Substitutions in a nanobody against an FeS cluster biogenesis domain-containing protein

The target was an FeS cluster biogenesis domain-containing protein: MNKFLPLEITSLALQEIKNIKQNKGIPAEYALRIGIRGGGCSASYLIGFDKPKPSDETYEIEDLQILIDKKHLMYLIDLQVDFEETSEGRGFTFTKKTK

The starting nanobody, numbered sequentially like the target, was: QVQLVESGGGLVQAGGSLRLSCAASGLDVSDYSMAWFRRAPGKEREFVAAISGLLGTRYYADSVKGRFTISRDHAKNTVSLQMNSLRPEDTAVYYCAAADPAFFSDVFDANKYKYWGQGTRVTVSA

This is the structural model for those sequences.
Amino acid sequence: MNKFLPLEITSLALQEIKNIKQNKGIPAEYALRIGIRGGGCSASYLIGFDKPKPSDETYEIEDLQILIDKKHLMYLIDLQVDFEETSEGRGFTFTKKTK
Amino acid sequence: QVQLVESGGGLVQAGGSLRLSCAASGLDVSDYSMAWFRRAPGKEREFVAAISGLLGTRYYADSVKGRFTISRDHAKNTVSLQMNSLRPEDTAVYYCAAADPAFFSDVFDANKYKYWGQGTRVTVSA
């Protein structure tokens, strides 16, 4: 079953998520949750491992399950999740593609 | 036993910079969500910046984006807050906080943080 994922996860980000899940021994029943807090220009995107809830829409990319609470879906459209390594540290980034 | 100890506060003129440091013991800063909160006189505690636990995602309050940078140093087991272009409204006591290792965590919610430092005072003069 391949539902349309409303956001993009770059290949680099996807690989890093898989590496973390394996290396930290995250249990198989946990999937990647992408969410949002706030609204408008003050919104912040949240990412982490979580168990499915009845309110979730579930997606799959390369054997990684993605959870998005249905109430968040429209706010995550055109989001890009990427991974960066800089002199200040490593981390995931979020960018809305408006063009 | 977990301890968080802040340092680096002080008096600085507007436009200046300070670097705060939080030394942790009893936890690994790479496994915990780590955050800075601040409390200005007469105000409630407010979120400043965070690094989420396992995934290392950085978050900033709108009022500090582009001016403050949160980082962590695994070798020293510290979390730092580089504060540039300081303004008088940045005057506050700054607190380091840590949340239990959480797979998913609302890093903005002060109630999710179990461990807190005693704070370091930052005063920004006009």
């Amino acid at each position: 079953m391949n539902k349309f994922l409303p956001l993009e996860i770059t290949s680099l980000a996807l690989q890093e998520i898989k590496n973390i899940k394996q290396n930290k021994g995250i249990p198989a029943e946990y999937a990647l949750r992408i969410g949002i807090r706030g609204g408008g220009c003050s919104a912040s995107y949240l990412i982490g491992f979580d168990k499915p809830k009845p309110s979730d829409e579930t997606y799959e990319i390369e054997d990684l399950q993605i959870l998005i609470d249905k109430k968040h879906l429209m706010y995550l459209i055109d989001l890009q999740v990427d991974f960066e390594e800089t002199s200040e540290g490593r981390g995931f980034t979020f960018t809305k593609k408006t063009k | 036993q977990v301890q968080l100890v802040e340092s680096g506060g002080g008096l600085v003129q507007a436009g200046g910079s300070l670097r705060l440091s939080c030394a942790a013991s009893g936890l690994d800063v790479s496994d915990y969500s780590m955050a800075w909160f601040r409390r200005a006189p007469g105000k409630e505690r407010e979120f400043v910046a965070a690094i989420s636990g396992l995934l290392g995602t950085r978050y900033y309050a709108d009022s500090v984006k582009g001016r403050f940078t949160i980082s962590r140093d695994h070798a020293k087991n510290t979390v730092s807050l580089q504060m540039n272009s300081l303004r008088p409204e940045d005057t506050a006591v700054y607190y380091c906080a840590a949340a239990d290792p959480a797979f998913f965590s609302d890093v903005f919610d002060a109630n999710k943080y179990k461990y807190w430092g005693q704070g370091t005072r930052v005063t920004v003069s006009a």

All structures and binding outcomes here were computed, not measured.

1. The first round paired Asp31Lys in CDR1 with Phe104Val in CDR3, and computed binding went down. Asp31 had formed a salt bridge with target Lys24, while Phe104 had rested against target Arg33, Leu46, Ile47, Gly48 and Asp50, its backbone hydrogen-bonded to that of target Phe49. The variant could not be placed reliably, so charge repulsion and lost packing were only possible causes. The starting design remained the template, the best design so far.

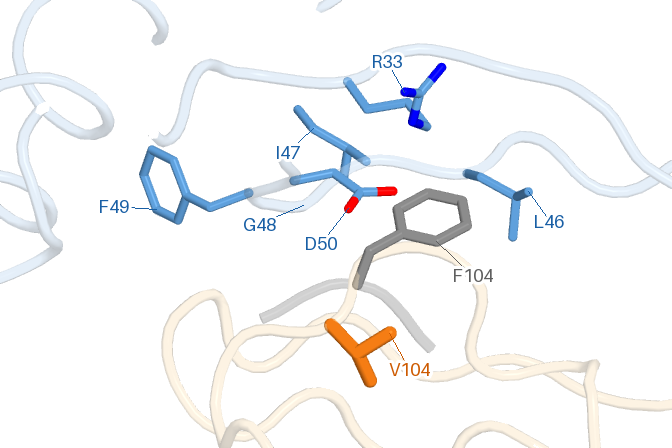
Phe104Val near target Arg33, Leu46 and Phe49, with the old side chain gray, the new one orange and target residues blue. Only one of the repeated predictions is pictured each time, with dashes for its possible hydrogen bonds; a bond that most other predictions lack is treated as absent in the text.

2. Leu55Phe in CDR2 was predicted to improve binding greatly. The ring kept leucine's contacts with target Ile47, Gly48, Phe49 and Phe92, and reached Leu32 in place of Ile20. Binder Phe55 and Thr57 both gained hydrogen bonds to the backbone of target Phe92. The larger side chain probably filled this hydrophobic patch better and settled the loop against the strand. This variant became the template.

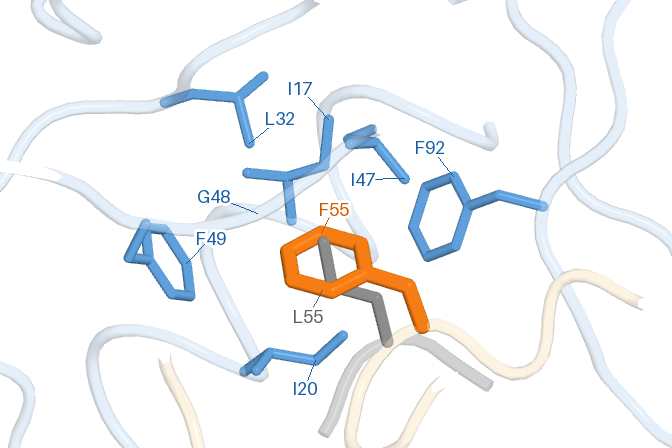
Leu55Phe among target Ile20, Leu32, Phe49 and Phe92.

3. With Thr57Val and Phe108Gly, computed binding fell sharply. Valine, lacking a hydroxyl, lost the hydrogen bond to target Phe92, and glycine gave up most of the ring's contact with target Arg37 and Ser44. Binder Phe104 also lost part of its packing, suggesting a loosened CDR3. Neither substitution was kept.

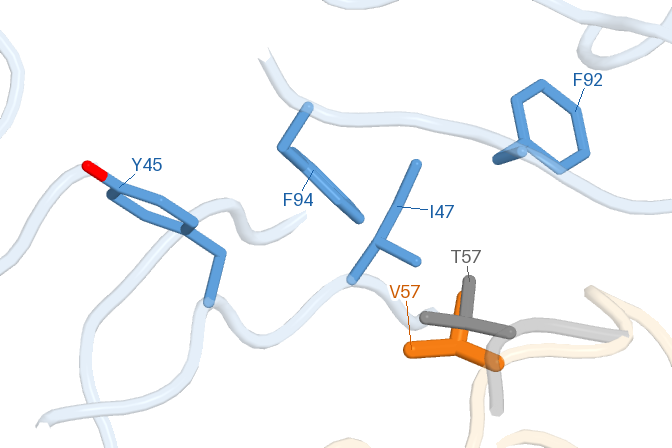
Thr57Val beside target Phe92 and Phe94.

4. Phe55Tyr, Gly56Glu, Tyr59Gly and Phe104Leu together were predicted to impair binding severely. The model found no dependable arrangement for the complex. Tyr59 had lain against target Ser44 and Leu46 and bonded to the backbone of target Tyr45, so removing its ring along with that of Phe104 plausibly cost much of the interface. The template stood.

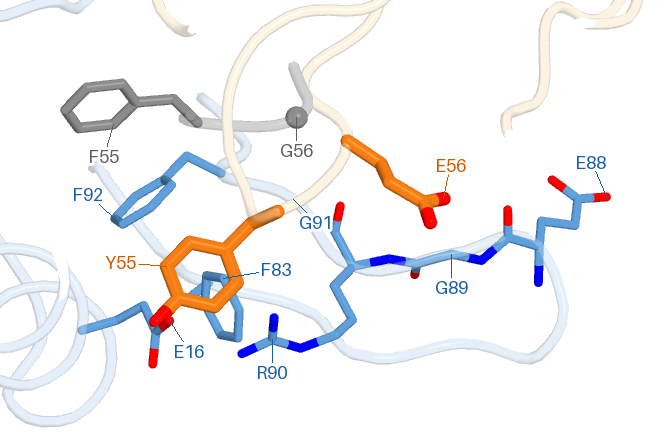
Phe55Tyr and Gly56Glu, laid onto the template's pose, near target Arg90, Gly91 and Phe92.

5. Leu54Met with Phe104Thr lowered computed binding. Methionine added target Ile26 to leucine's contacts with Ile20 and Lys24, but the small threonine only grazed target Ile47 and Gly48. Binder Asp106 also lost its salt bridge to target Arg37. The CDR3 losses seemed to outweigh any gain, and the pair was dropped.

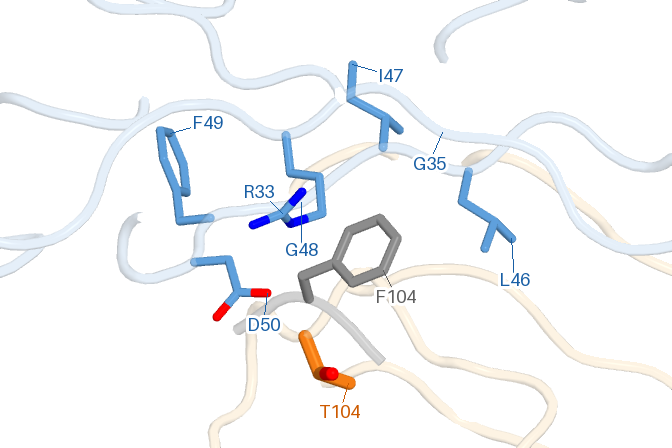
Phe104Thr facing target Arg33, Ile47 and Gly48.

6. Ala102Val and Phe108Leu raised computed binding. Position 102 still only brushed target Ile26 and Phe49, and leucine met target Arg37 and Ser44 as the ring had. Binder Asp106 gained contact with target Leu46. These small changes did not clearly explain the gain, but position 108 apparently needed no aromatic ring. Both substitutions entered the template.

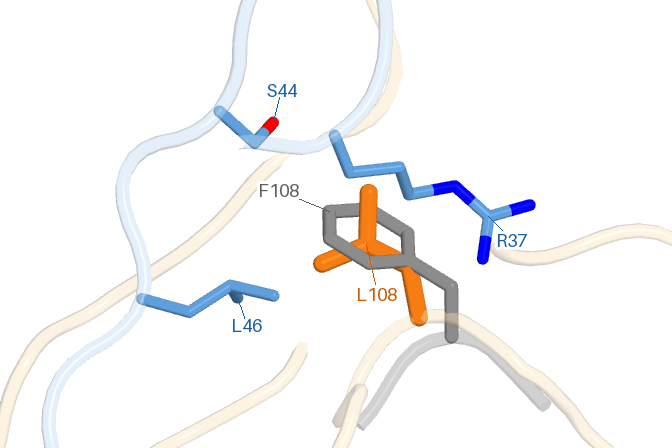
Phe108Leu beside target Arg37, Ser44 and Leu46.

7. Phe104Glu alone sent computed binding far down. Glutamate made only glancing contact with target Ile47 and Gly48, where the ring had covered a broad surface, and binder Phe55 and Thr57 lost their hydrogen bonds to target Phe92. A carboxylate was probably ill suited to a largely nonpolar surface bordered by target Asp50. The template kept Phe104.

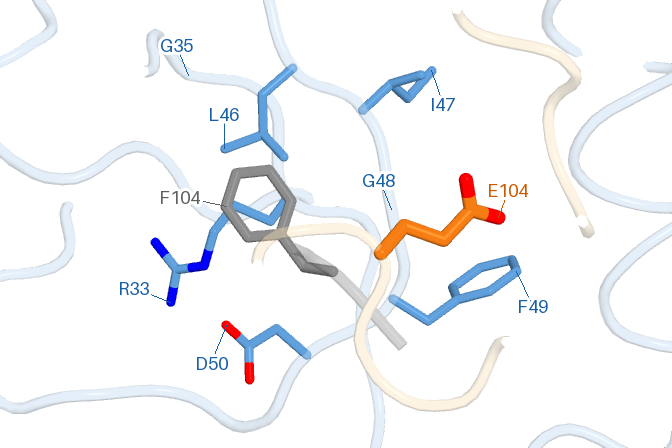
Phe104Glu near target Ile47, Gly48 and Asp50.

8. Leu54Phe and Phe103Pro were predicted to improve binding. Phe54 held on to target Ile20 and Lys24 and extended to Ile26 and Phe49. Proline largely withdrew from target Tyr30 and Phe49, while binder Val102 came into closer contact with the latter. The new CDR2 ring may have taken over hydrophobic surface vacated by CDR3, though neither substitution was tested alone. Both were carried forward.

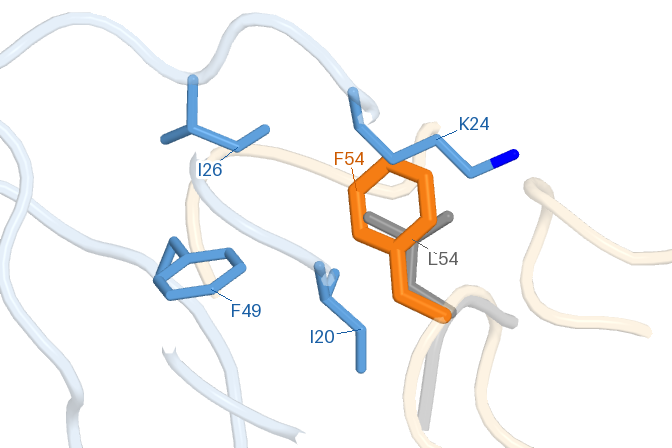
Leu54Phe among target Ile20, Lys24, Ile26 and Phe49.

9. After Tyr59Phe and Asp106Ser, computed binding dropped steeply. Without its hydroxyl, residue 59 lost the hydrogen bond to the backbone of target Tyr45, and serine could not replace the salt bridge to target Arg37. The nanobody shifted and lost its hydrogen bonds to target Phe92, suggesting that one or both polar groups had held it in register. The template was unchanged.

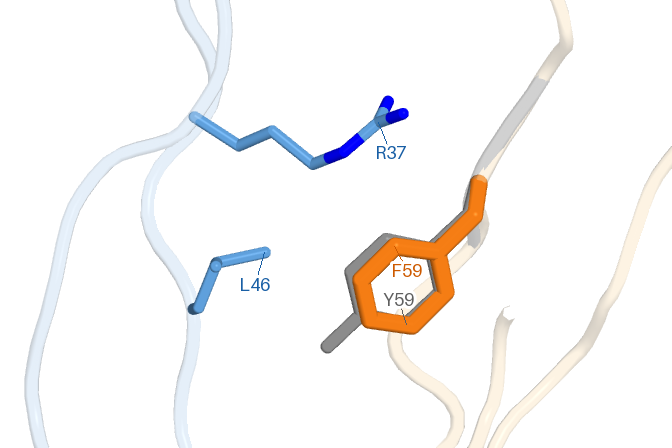
Tyr59Phe near target Arg37 and Leu46, with the old binder laid onto the new pose.

10. Tyr59Phe, now with Asp106Trp, was predicted to impair binding greatly. Tryptophan found no lasting contact, the hydrogen bond to target Tyr45 and salt bridge to Arg37 disappeared, and the nanobody shifted again. Bulk at position 106 apparently could not compensate for the missing polar groups, and the variant was set aside.

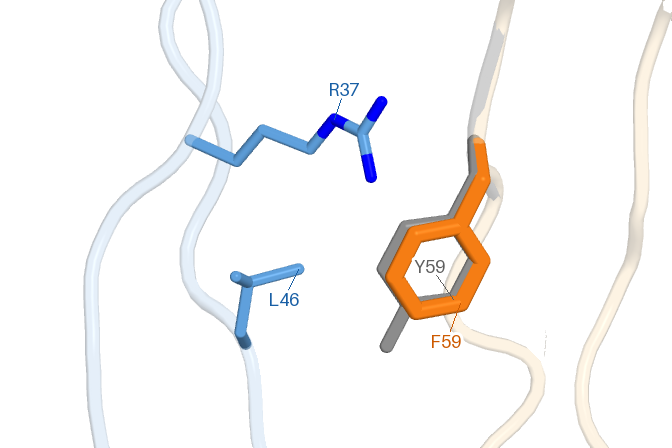
Tyr59Phe beside target Arg37 and Leu46, with the template overlaid on this variant's pose.

11. Combining Phe55Ile, Gly56Asp, Phe104Gln and Leu108Thr cut computed binding heavily. The nanobody's position was too uncertain to assign new contacts. Losing both rings that had covered target Ile47 and Gly48 was a likely cause, but the four effects could not be separated. None was retained.

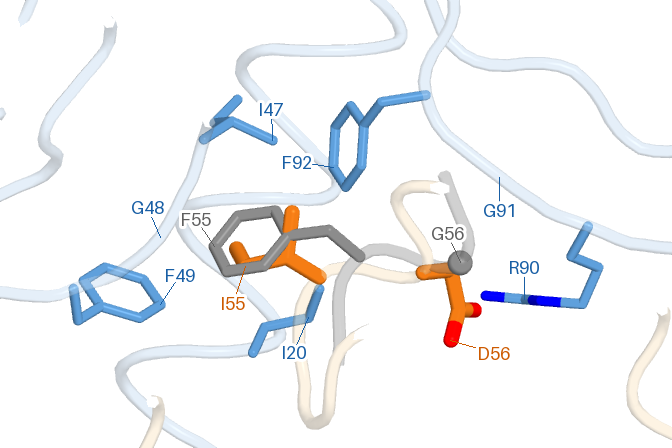
Phe55Ile and Gly56Asp near target Ile47, Phe49 and Phe92.

12. Phe104Ile by itself lowered computed binding. Isoleucine touched the same target residues as phenylalanine and kept the backbone bond to target Phe49. In CDR2, however, despite some new contacts, Phe54 left target Phe49 and both hydrogen bonds to target Phe92 were lost. Hydrophobicity alone seemed insufficient: a flat ring may let both loops seat together. Phe104 stayed.

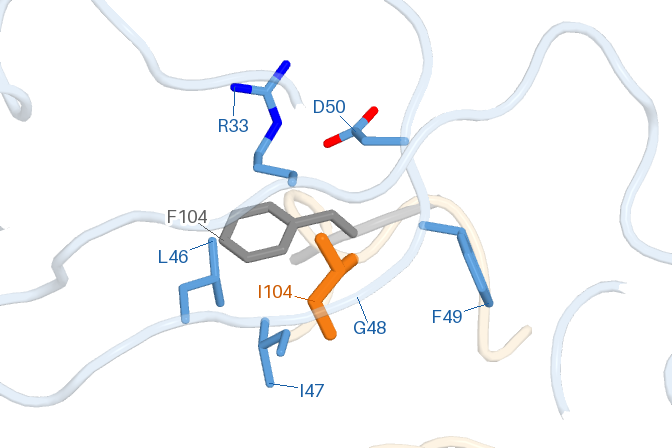
Phe104Ile facing target Arg33, Leu46, Gly48 and Phe49.

13. With Ser30Asp, Ser105Val, Asn111Asp and Lys112Glu, computed binding went up. None of these positions touched the target consistently before or after, so contacts did not explain the result. The added negative charge or a change in loop preferences might have contributed. All four joined the template.

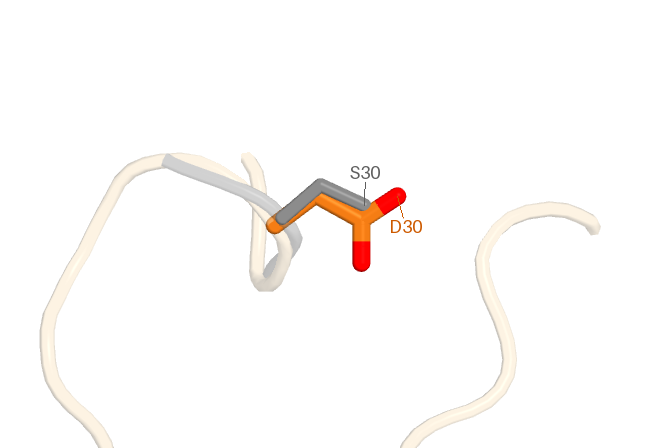
Ser30Asp, with no target residue close enough to be drawn.

14. Phe55Tyr, Gly56Ala, Thr57Ile and Asp109Ser left computed binding about the same. Tyrosine kept most of the ring's packing and added a hydrogen bond to the backbone of target Phe49, while isoleucine exchanged the hydrogen bond to target Phe92 for nonpolar contact. Binder positions 56 and 109 stayed peripheral, and Phe54 and Tyr59 lost some packing. Gains and losses may have cancelled, and the template was retained.

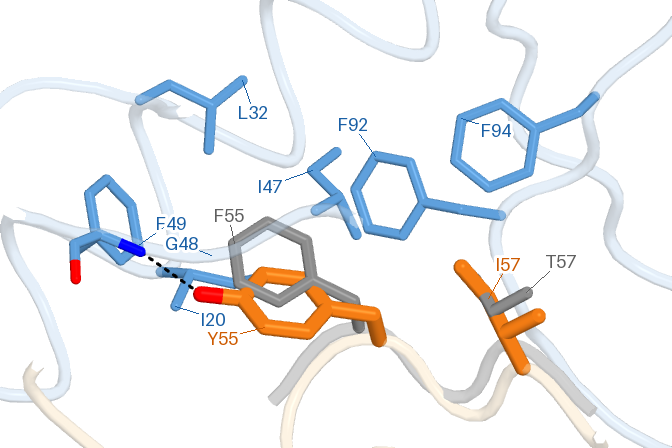
Phe55Tyr and Thr57Ile among target Phe49, Phe92 and Phe94.

15. Thr57Val alone was predicted to make little difference to binding. Valine lost the hydrogen bond to target Phe92 but lay against that residue and target Phe94. The hydroxyl thus appeared dispensable, pointing to Phe108Gly as the likelier cause in round 3, although that template differed. Thr57 was kept.

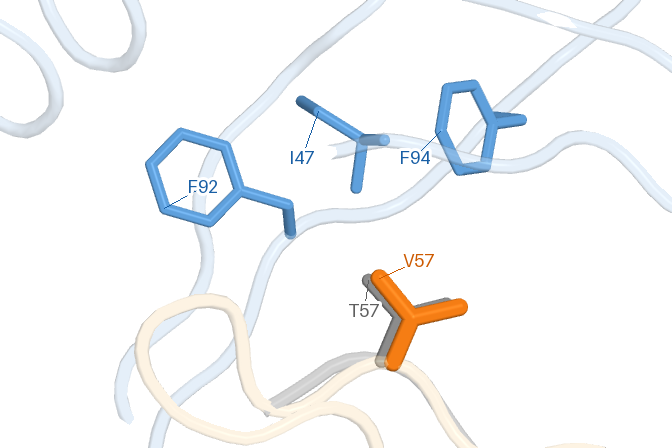
Thr57Val near target Ile47, Phe92 and Phe94.

16. Phe55Lys, Tyr59Met, Phe104Leu and Asp106Lys brought a large fall in computed binding. No trustworthy model of the complex emerged. In the old arrangement, one lysine would have entered the hydrophobic patch by target Phe92 and the other would have faced target Arg37, both presumably unfavorable. The variant was discarded.

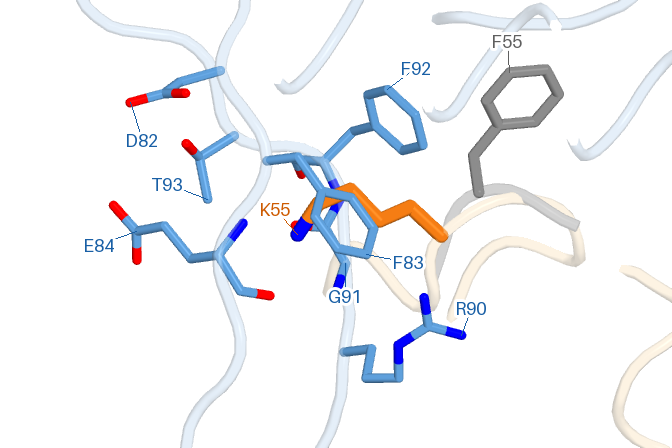
Phe55Lys, laid onto the template's pose, near target Phe83, Gly91 and Phe92.

17. Asp31Asn, Gly56Lys, Phe104Ser and Leu108Ile were predicted to impair binding strongly. The salt bridge to target Lys24 became a hydrogen bond, and of the ring's former partners serine kept only target Asp50. Ile108 scarcely reached target Arg37, and Lys56 stayed at the margin. Lost packing at position 104 fitted earlier rounds as an explanation, but was not isolated here. The template stood.

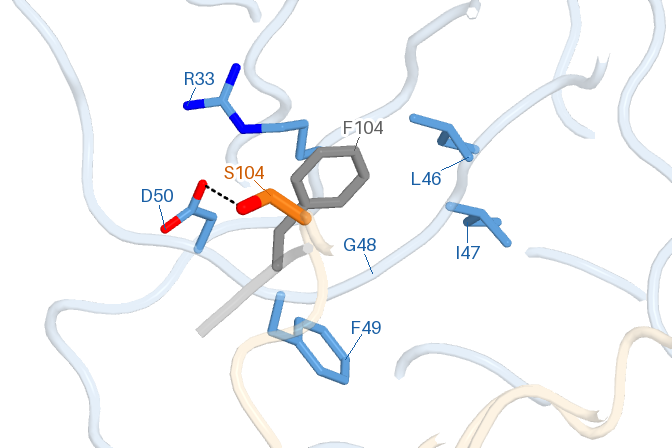
Phe104Ser near target Arg33, Gly48 and Asp50.

The best design was the template from round 13, with predicted binding far better than at the start and a confidently modelled interface. It carried Ser30Asp, Leu54Phe, Leu55Phe, Ala102Val, Phe103Pro, Ser105Val, Phe108Leu, Asn111Asp and Lys112Glu.

Its sequence was: QVQLVESGGGLVQAGGSLRLSCAASGLDVDDYSMAWFRRAPGKEREFVAAISGFFGTRYYADSVKGRFTISRDHAKNTVSLQMNSLRPEDTAVYYCAAADPVPFVDVLDADEYKYWGQGTRVTVSA

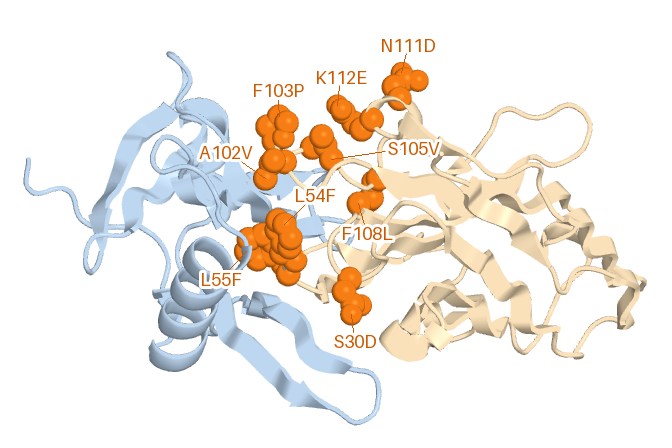
The final complex, with the target pale blue, the binder pale orange and side chains that differ from the start as orange spheres.

Against this target, the predictions favored aromatic rings around its strand from Leu46 to Asp50. Phenylalanine at binder position 55 gave the clearest gain, and every variant replacing Phe104 fared worse. Binder Phe54, introduced with Pro103, extended the hydrophobic contact toward the target helix.

Around that core, the favored designs kept binder Tyr59 bonded to the backbone of target Tyr45, Asp106 paired with target Arg37, and Asp31 paired with target Lys24, although none of these was tested alone. Binder position 57 accepted threonine or valine, and leucine served at 108. The predictions argued against small, aliphatic or charged residues at 104 and, less directly, against a nonaromatic residue at 55, glycine at 108, or removing the polar groups at 59 and 106 together.